# Mutating an antibody Fv against a peptidyl-prolyl cis-trans isomerase

The target is a eukaryotic peptidyl-prolyl cis-trans isomerase, or one domain of it: MFGPTATASHVLVKDRARAEALKAEIEADVAGGAPLRAKFARVAEQHSTCPSAKKGGELGAFKPGQMVKEFDAVVFSGEIGAVLGPVDTQFGSHLILVTDREEAKK

The starting Fv, numbered sequentially along each chain, is: VH: EVQLLESGGGLVQPGGSLRLSCAASGFSVGTSSMSWVRQAPGKGLEWVSAIFYGLPPPYYADSVKGRFTISRDNSKNTLYLQMNSLRDEDTAVYYCAKLIVKDGHRWFPDWGQGTLVTVSS VL: DIQMTQSPSSLSASVGDRVTITCQASQDIDDNLNWYQQRPGKAPKLLIFEASKLHTGVPSRFSGSGSGTDFTFTISSLQPEDIATYYCQQGYTMSFTFGQGTKLEIK

Every structure and every effect on binding described here is a computational prediction, with no experiment behind it.

## Light M94S

What happens when serine replaces methionine at light position 94, in CDR-L3? The variant ranks worse than the starting design, which remains the reference for comparison.

Light M94 forms a backbone-to-backbone hydrogen bond with target T49 and lays its side chain against target C50, P51 and F91. Serine keeps the hydrogen bond and the contact with P51, but reaches neither C50 nor F91. The cost therefore seems to come from the side chain: a long, flexible, nonpolar group can cover a patch that a short, polar one leaves bare.

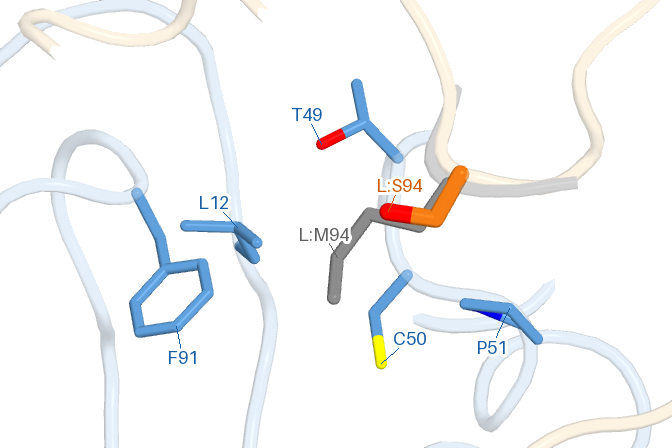
Light M94S, with the old side chain in gray, the new one in orange, and target L12, T49, C50, P51 and F91 in blue. Only one of the repeated predictions is pictured each time, with dashes for its possible hydrogen bonds; a bond that most other predictions lack is treated as absent in the text.

## Light S95R

How does arginine fare at light position 95, also in CDR-L3? It ranks about the same, and the reference keeps its serine.

Light S95 only grazes target P51. Arginine rests against both P51 and target K54, but brings its positive charge close to that of the lysine. The added contact and the repulsion may roughly cancel.

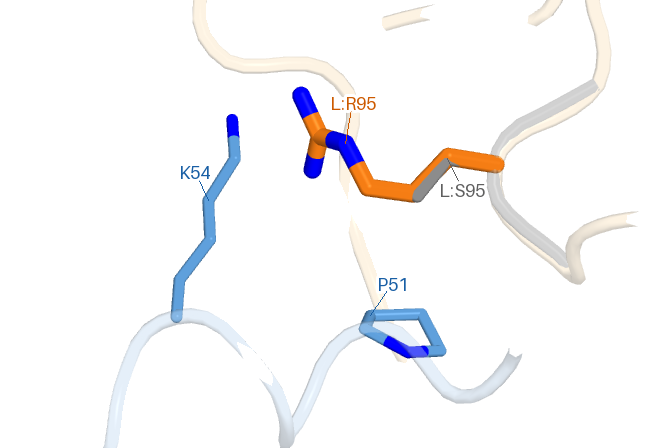
Light S95R beside target P51 and K54.

## Heavy F52V

What does valine do in place of heavy F52, in CDR-H2? This variant ranks worse and is set aside.

In the reference, heavy F52 leans on target F91, pairing two aromatic rings. With valine, the model cannot place the binder with confidence, so there are no new contacts to read. Valine is also hydrophobic, but it probably lacks the reach and broad face that let phenylalanine meet the target's ring.

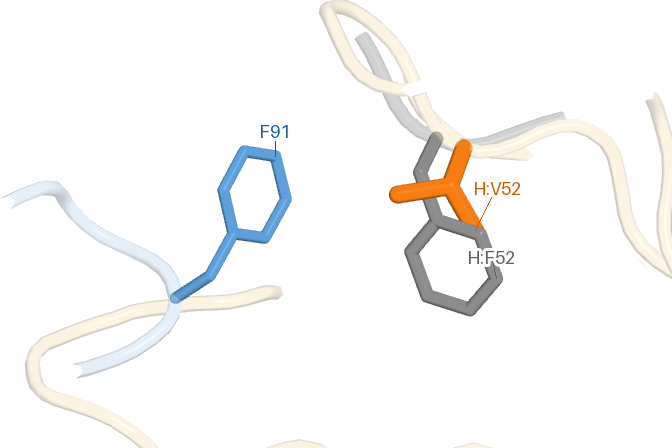
Heavy F52V near target F91.

## Heavy V101T

What follows from exchanging valine for threonine at heavy position 101, in CDR-H3? The ranking is essentially unchanged, and valine stays.

Both side chains sit against target Q90 and F91. Threonine has nearly the shape of valine, with a hydroxyl in place of a methyl, which suggests that this site accepts some polarity when the shape is preserved. Light M94 also picks up a contact with target L12, to no evident benefit.

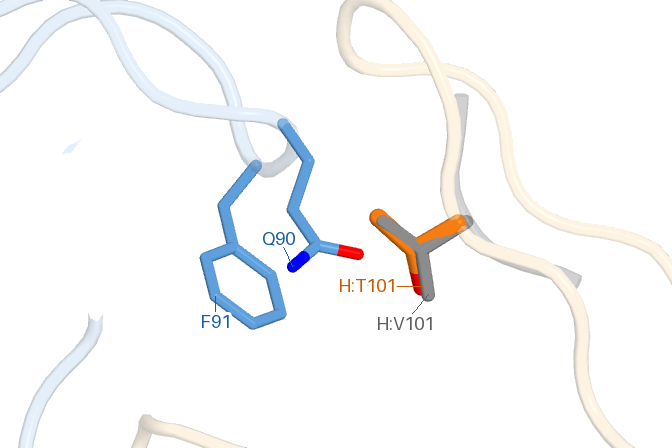
Heavy V101T with target Q90 and F91.

## Heavy Y59E

How does the design respond to glutamate at heavy position 59, in CDR-H2? It ranks far worse, so the mutation is dropped.

Heavy Y59 lies against target C50 and P51, and an aromatic face is a good partner for a proline ring. The glutamate variant yields no reliable binding arrangement. Glutamate removes that face and offers a charged group that is costly to bury, and either change could contribute.

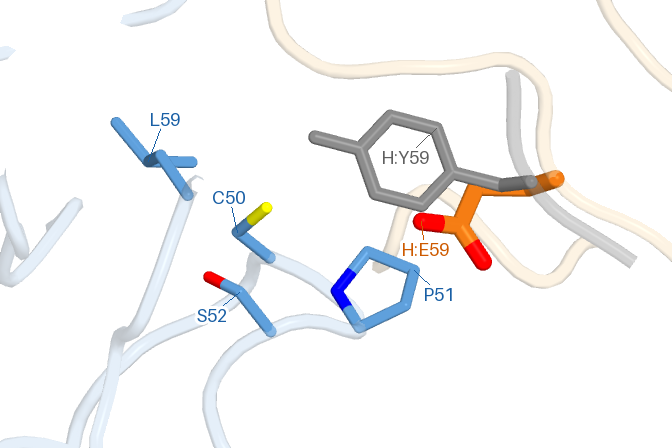
Heavy Y59E among target C50, P51, S52 and L59.

## Light T93S

What is the effect of serine in place of light T93, in CDR-L3? The two rank about equally, leaving the reference as it is.

Threonine sits against target T49, whereas serine, a methyl group smaller, only brushes it. This contact appears to contribute little, in contrast to the side-chain contacts of neighboring light M94.

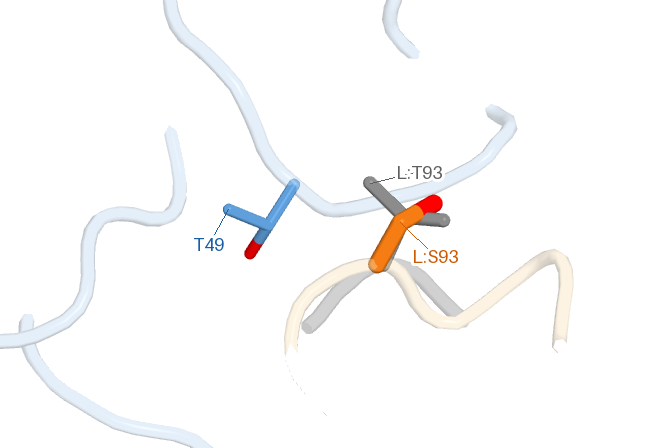
Light T93S next to target T49.

## Heavy Y59D

What does aspartate do at heavy position 59? The variant ranks far worse than the reference and is not kept.

The tyrosine that covers target C50 and P51 is gone, and the predicted complex is again too uncertain to interpret. Acids of different lengths fare similarly here. That fits a need for the ring, an intolerance of negative charge, or both, and these variants cannot separate the possibilities.

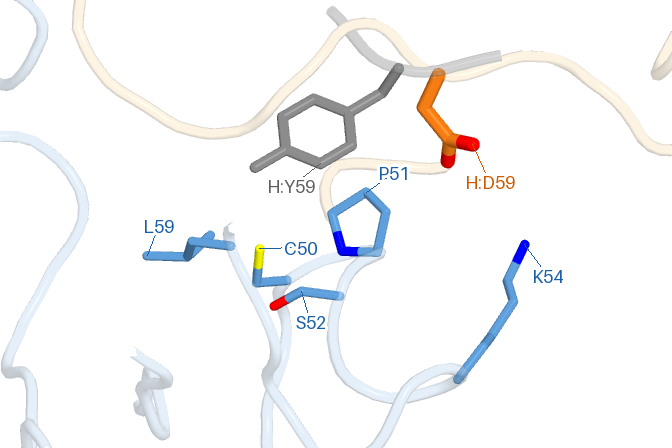
Heavy Y59D with target C50, P51, S52, K54 and L59.

## Heavy L55I

What happens when heavy L55, in CDR-H2, becomes isoleucine? The design ranks worse, and leucine is retained.

Heavy L55 nestles against target H10 and F91. With isoleucine, no trustworthy placement of the binder emerges. The two residues are equal in size and similarly hydrophobic, so shape is the likely difference. Isoleucine branches right beside the backbone, which may hinder its fit or alter the loop.

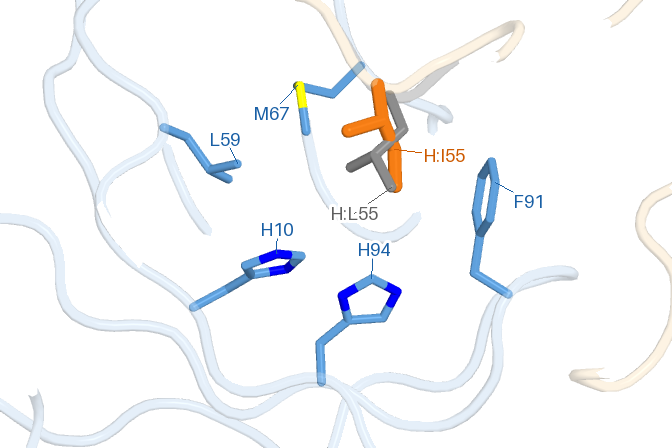
Heavy L55I among target H10, L59, M67, F91 and H94.

## Heavy Y53M

How does methionine fare at heavy position 53, in CDR-H2? It ranks far worse, and the reference keeps tyrosine.

Heavy Y53 makes only glancing contact with target V68, Q90 and F91, and the methionine variant cannot be positioned confidently. Such light contacts do not explain so large a drop. The tyrosine may support the shape of its loop, although that is conjecture.

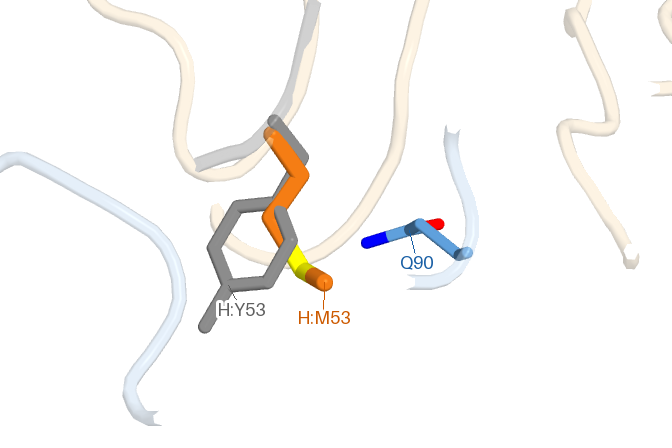
Heavy Y53M near target Q90.

## Light S95L

What does leucine do at light position 95? This variant ranks better and becomes the new reference.

Where serine skims target P51, leucine settles against it, offering a nonpolar surface to the proline ring. Arginine reaches P51 too, but leucine does so without putting a positive charge beside target K54, which plausibly explains their different outcomes. Heavy L55 also gains a contact with target M67, so the benefit may not be entirely local.

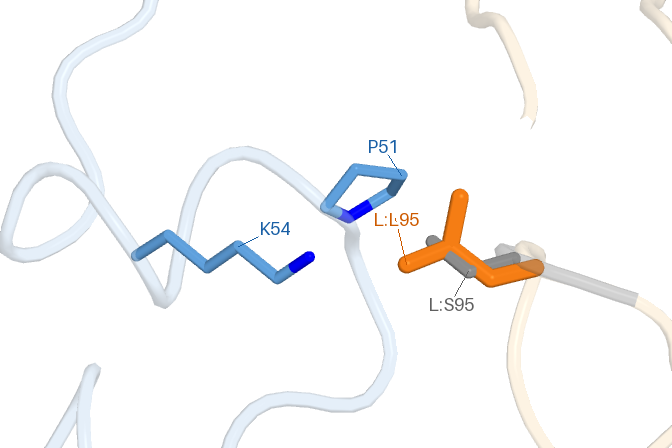
Light S95L beside target P51 and K54.

## Heavy D103N

With light S95L carried forward, what comes of replacing heavy D103, in CDR-H3, with asparagine? The variant ranks level with the reference, so aspartate stays.

Either residue forms a backbone-to-backbone hydrogen bond with target Q90. That bond does not use the side chain, which is probably why removing the negative charge makes little difference.

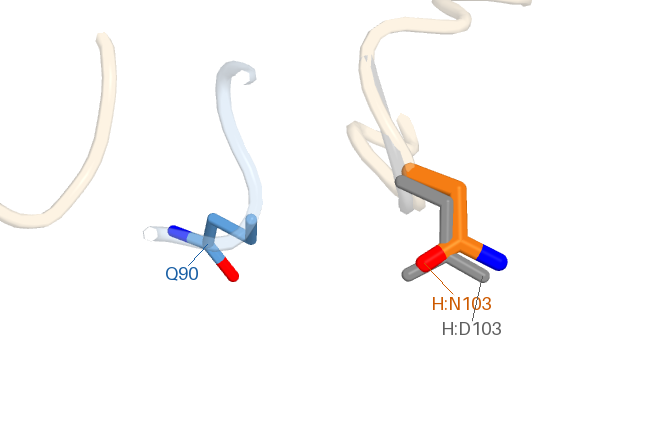
Heavy D103N with target Q90.

## Heavy R106N

What happens when asparagine replaces heavy R106, in CDR-H3? The design ranks better, and the mutation joins light S95L in the reference.

Arginine donates a hydrogen bond to the backbone of target F91. Asparagine gives this up and only lightly touches target K14, while heavy L55 loses its contact with target M67. These contacts do not account for the gain. Removing a bulky positive group from the neighborhood of K14 might help, or the loop may settle more comfortably. A modelled hydrogen bond is not always a reason to keep a residue.

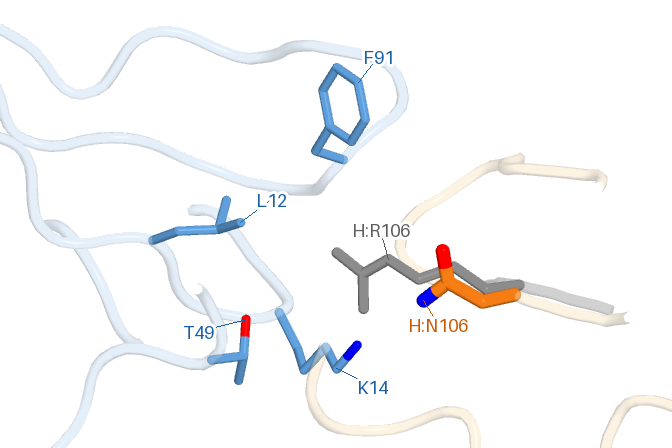
Heavy R106N among target L12, K14, T49 and F91.

## Heavy D103N

How does heavy D103N fare in a reference that carries heavy R106N? It again ranks about the same and is not adopted.

The main-chain hydrogen bond with target Q90 is present before and after. The same result with and without the nearby arginine supports the view that the charge at heavy position 103 matters little.

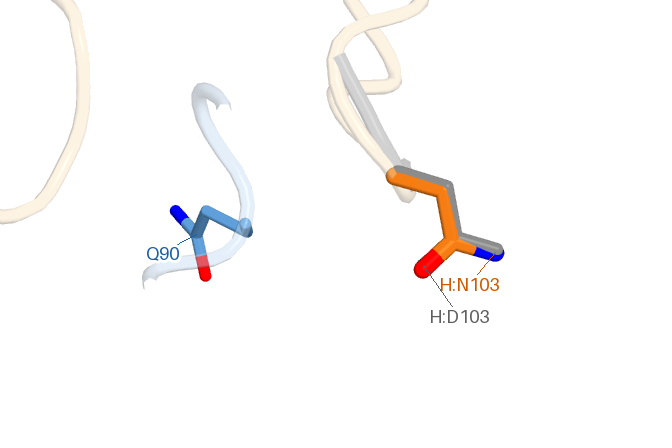
Heavy D103N next to target Q90.

## Heavy Y59N

What does asparagine do at heavy position 59? The variant ranks far worse, and tyrosine remains.

Asparagine still contacts target P51 but loses target C50, and the rest of CDR-H2 rearranges. Heavy L55 leaves target H10 for M67 and F71, while heavy P56 leaves target Q66 and M67 for C50.

Because asparagine is neutral, negative charge cannot be the whole explanation at this position. Glutamate, aspartate and asparagine are all smaller, polar and without a ring. The simplest inference is that tyrosine's broad face both covers the target and helps hold the loop in place.

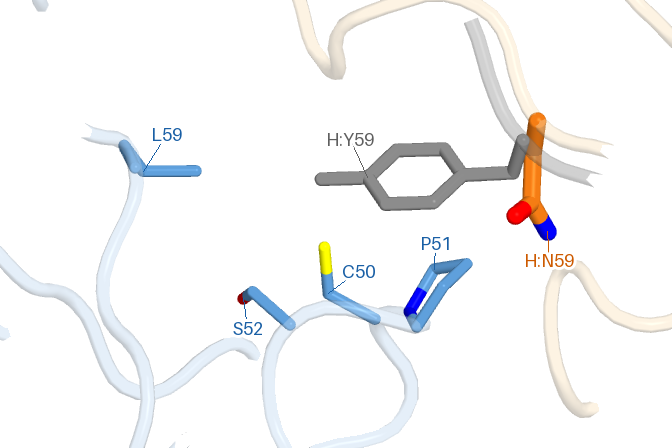
Heavy Y59N with target C50, P51, S52 and L59.

## Heavy L55I

What is the effect of heavy L55I alongside light S95L and heavy R106N? It ranks far worse than the reference and is discarded.

This time the contacts can be read: isoleucine keeps target F91 but loses target H10. Leucine branches farther from the backbone, which seems to let it meet both rings. The mutation loses ground in both backgrounds, consistent with a site that is selective about shape.

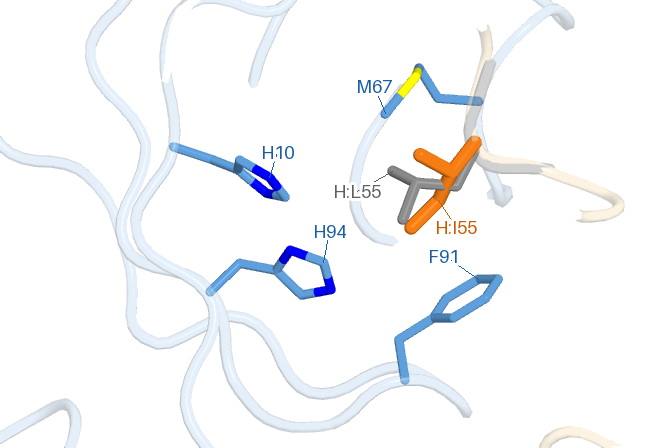
Heavy L55I among target H10, M67, F91 and H94.

## Heavy G104A

What happens when heavy G104, in CDR-H3, becomes alanine? The variant ranks better and takes over as the reference.

In the preceding reference, the glycine's backbone hydrogen-bonds to target K14 and to the backbone of target Q90. Alanine preserves these bonds and adds nonpolar contact with K14. Lysine has a hydrocarbon stem beneath its charged tip, a suitable surface for a methyl group. Alanine may also steady the loop by restricting its backbone.

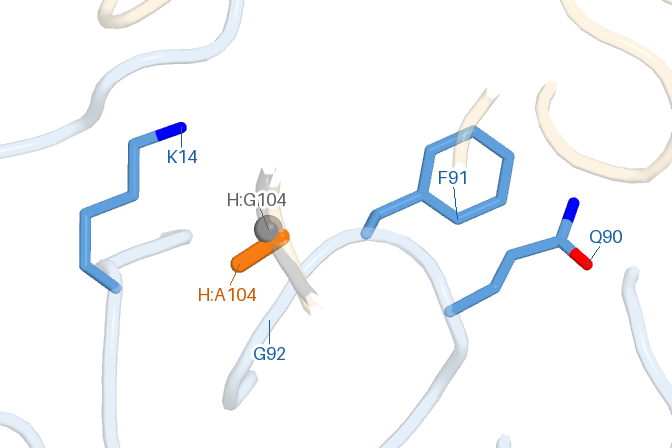
Heavy G104A with target K14, Q90, F91 and G92.

## The final design

The best design overall carries light S95L, heavy R106N and heavy G104A. It ranks far better than the start, and its interface is predicted with confidence.

Its sequence is: VH: EVQLLESGGGLVQPGGSLRLSCAASGFSVGTSSMSWVRQAPGKGLEWVSAIFYGLPPPYYADSVKGRFTISRDNSKNTLYLQMNSLRDEDTAVYYCAKLIVKDAHNWFPDWGQGTLVTVSS VL: DIQMTQSPSSLSASVGDRVTITCQASQDIDDNLNWYQQRPGKAPKLLIFEASKLHTGVPSRFSGSGSGTDFTFTISSLQPEDIATYYCQQGYTMLFTFGQGTKLEIK

Some unmutated residues also end up with different contacts. Light D30 forms a salt bridge with target R18 instead of K14. Light Y92 adds contact with K14 and hydrogen bonds to K14 and R18, and heavy Y59 extends to target S52. These shifts cannot be assigned to any single mutation.

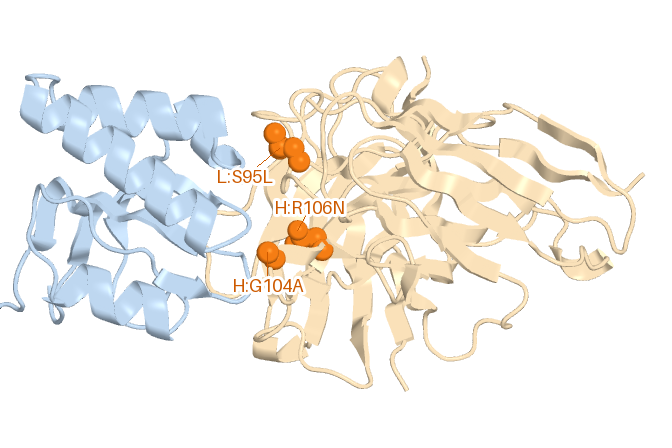
The whole final complex, with the target in pale blue, the binder in pale orange, and side chains that differ from the start as orange spheres.

## What this target wants from a binder

The predictions favor well-shaped hydrophobic cover on two neighboring patches. Around target F91 and H10, they favor an aromatic ring at heavy 52 and leucine at heavy 55. Around target C50 and P51, they favor tyrosine at heavy 59, a long nonpolar side chain at light 94 that also reaches F91, and leucine at light 95. Heavy Y53 is worth keeping despite its light contact.

Near target K14, small neutral residues are preferred: alanine at heavy 104 and asparagine rather than arginine at heavy 106. Backbone hydrogen bonds join heavy G54 to target V68, heavy 103 and 104 to target Q90, and light M94 to target T49. Heavy D62 and light D1 form modelled salt bridges with target K54, though no variant tests their value.

Heavy 101, heavy 103 and light 93 tolerate the conservative swaps tried. The predictions argue against small polar or acidic residues at heavy 59, shortening heavy 52 or light 94, and isoleucine at heavy 55, and they show no advantage in placing a positive charge beside target K54.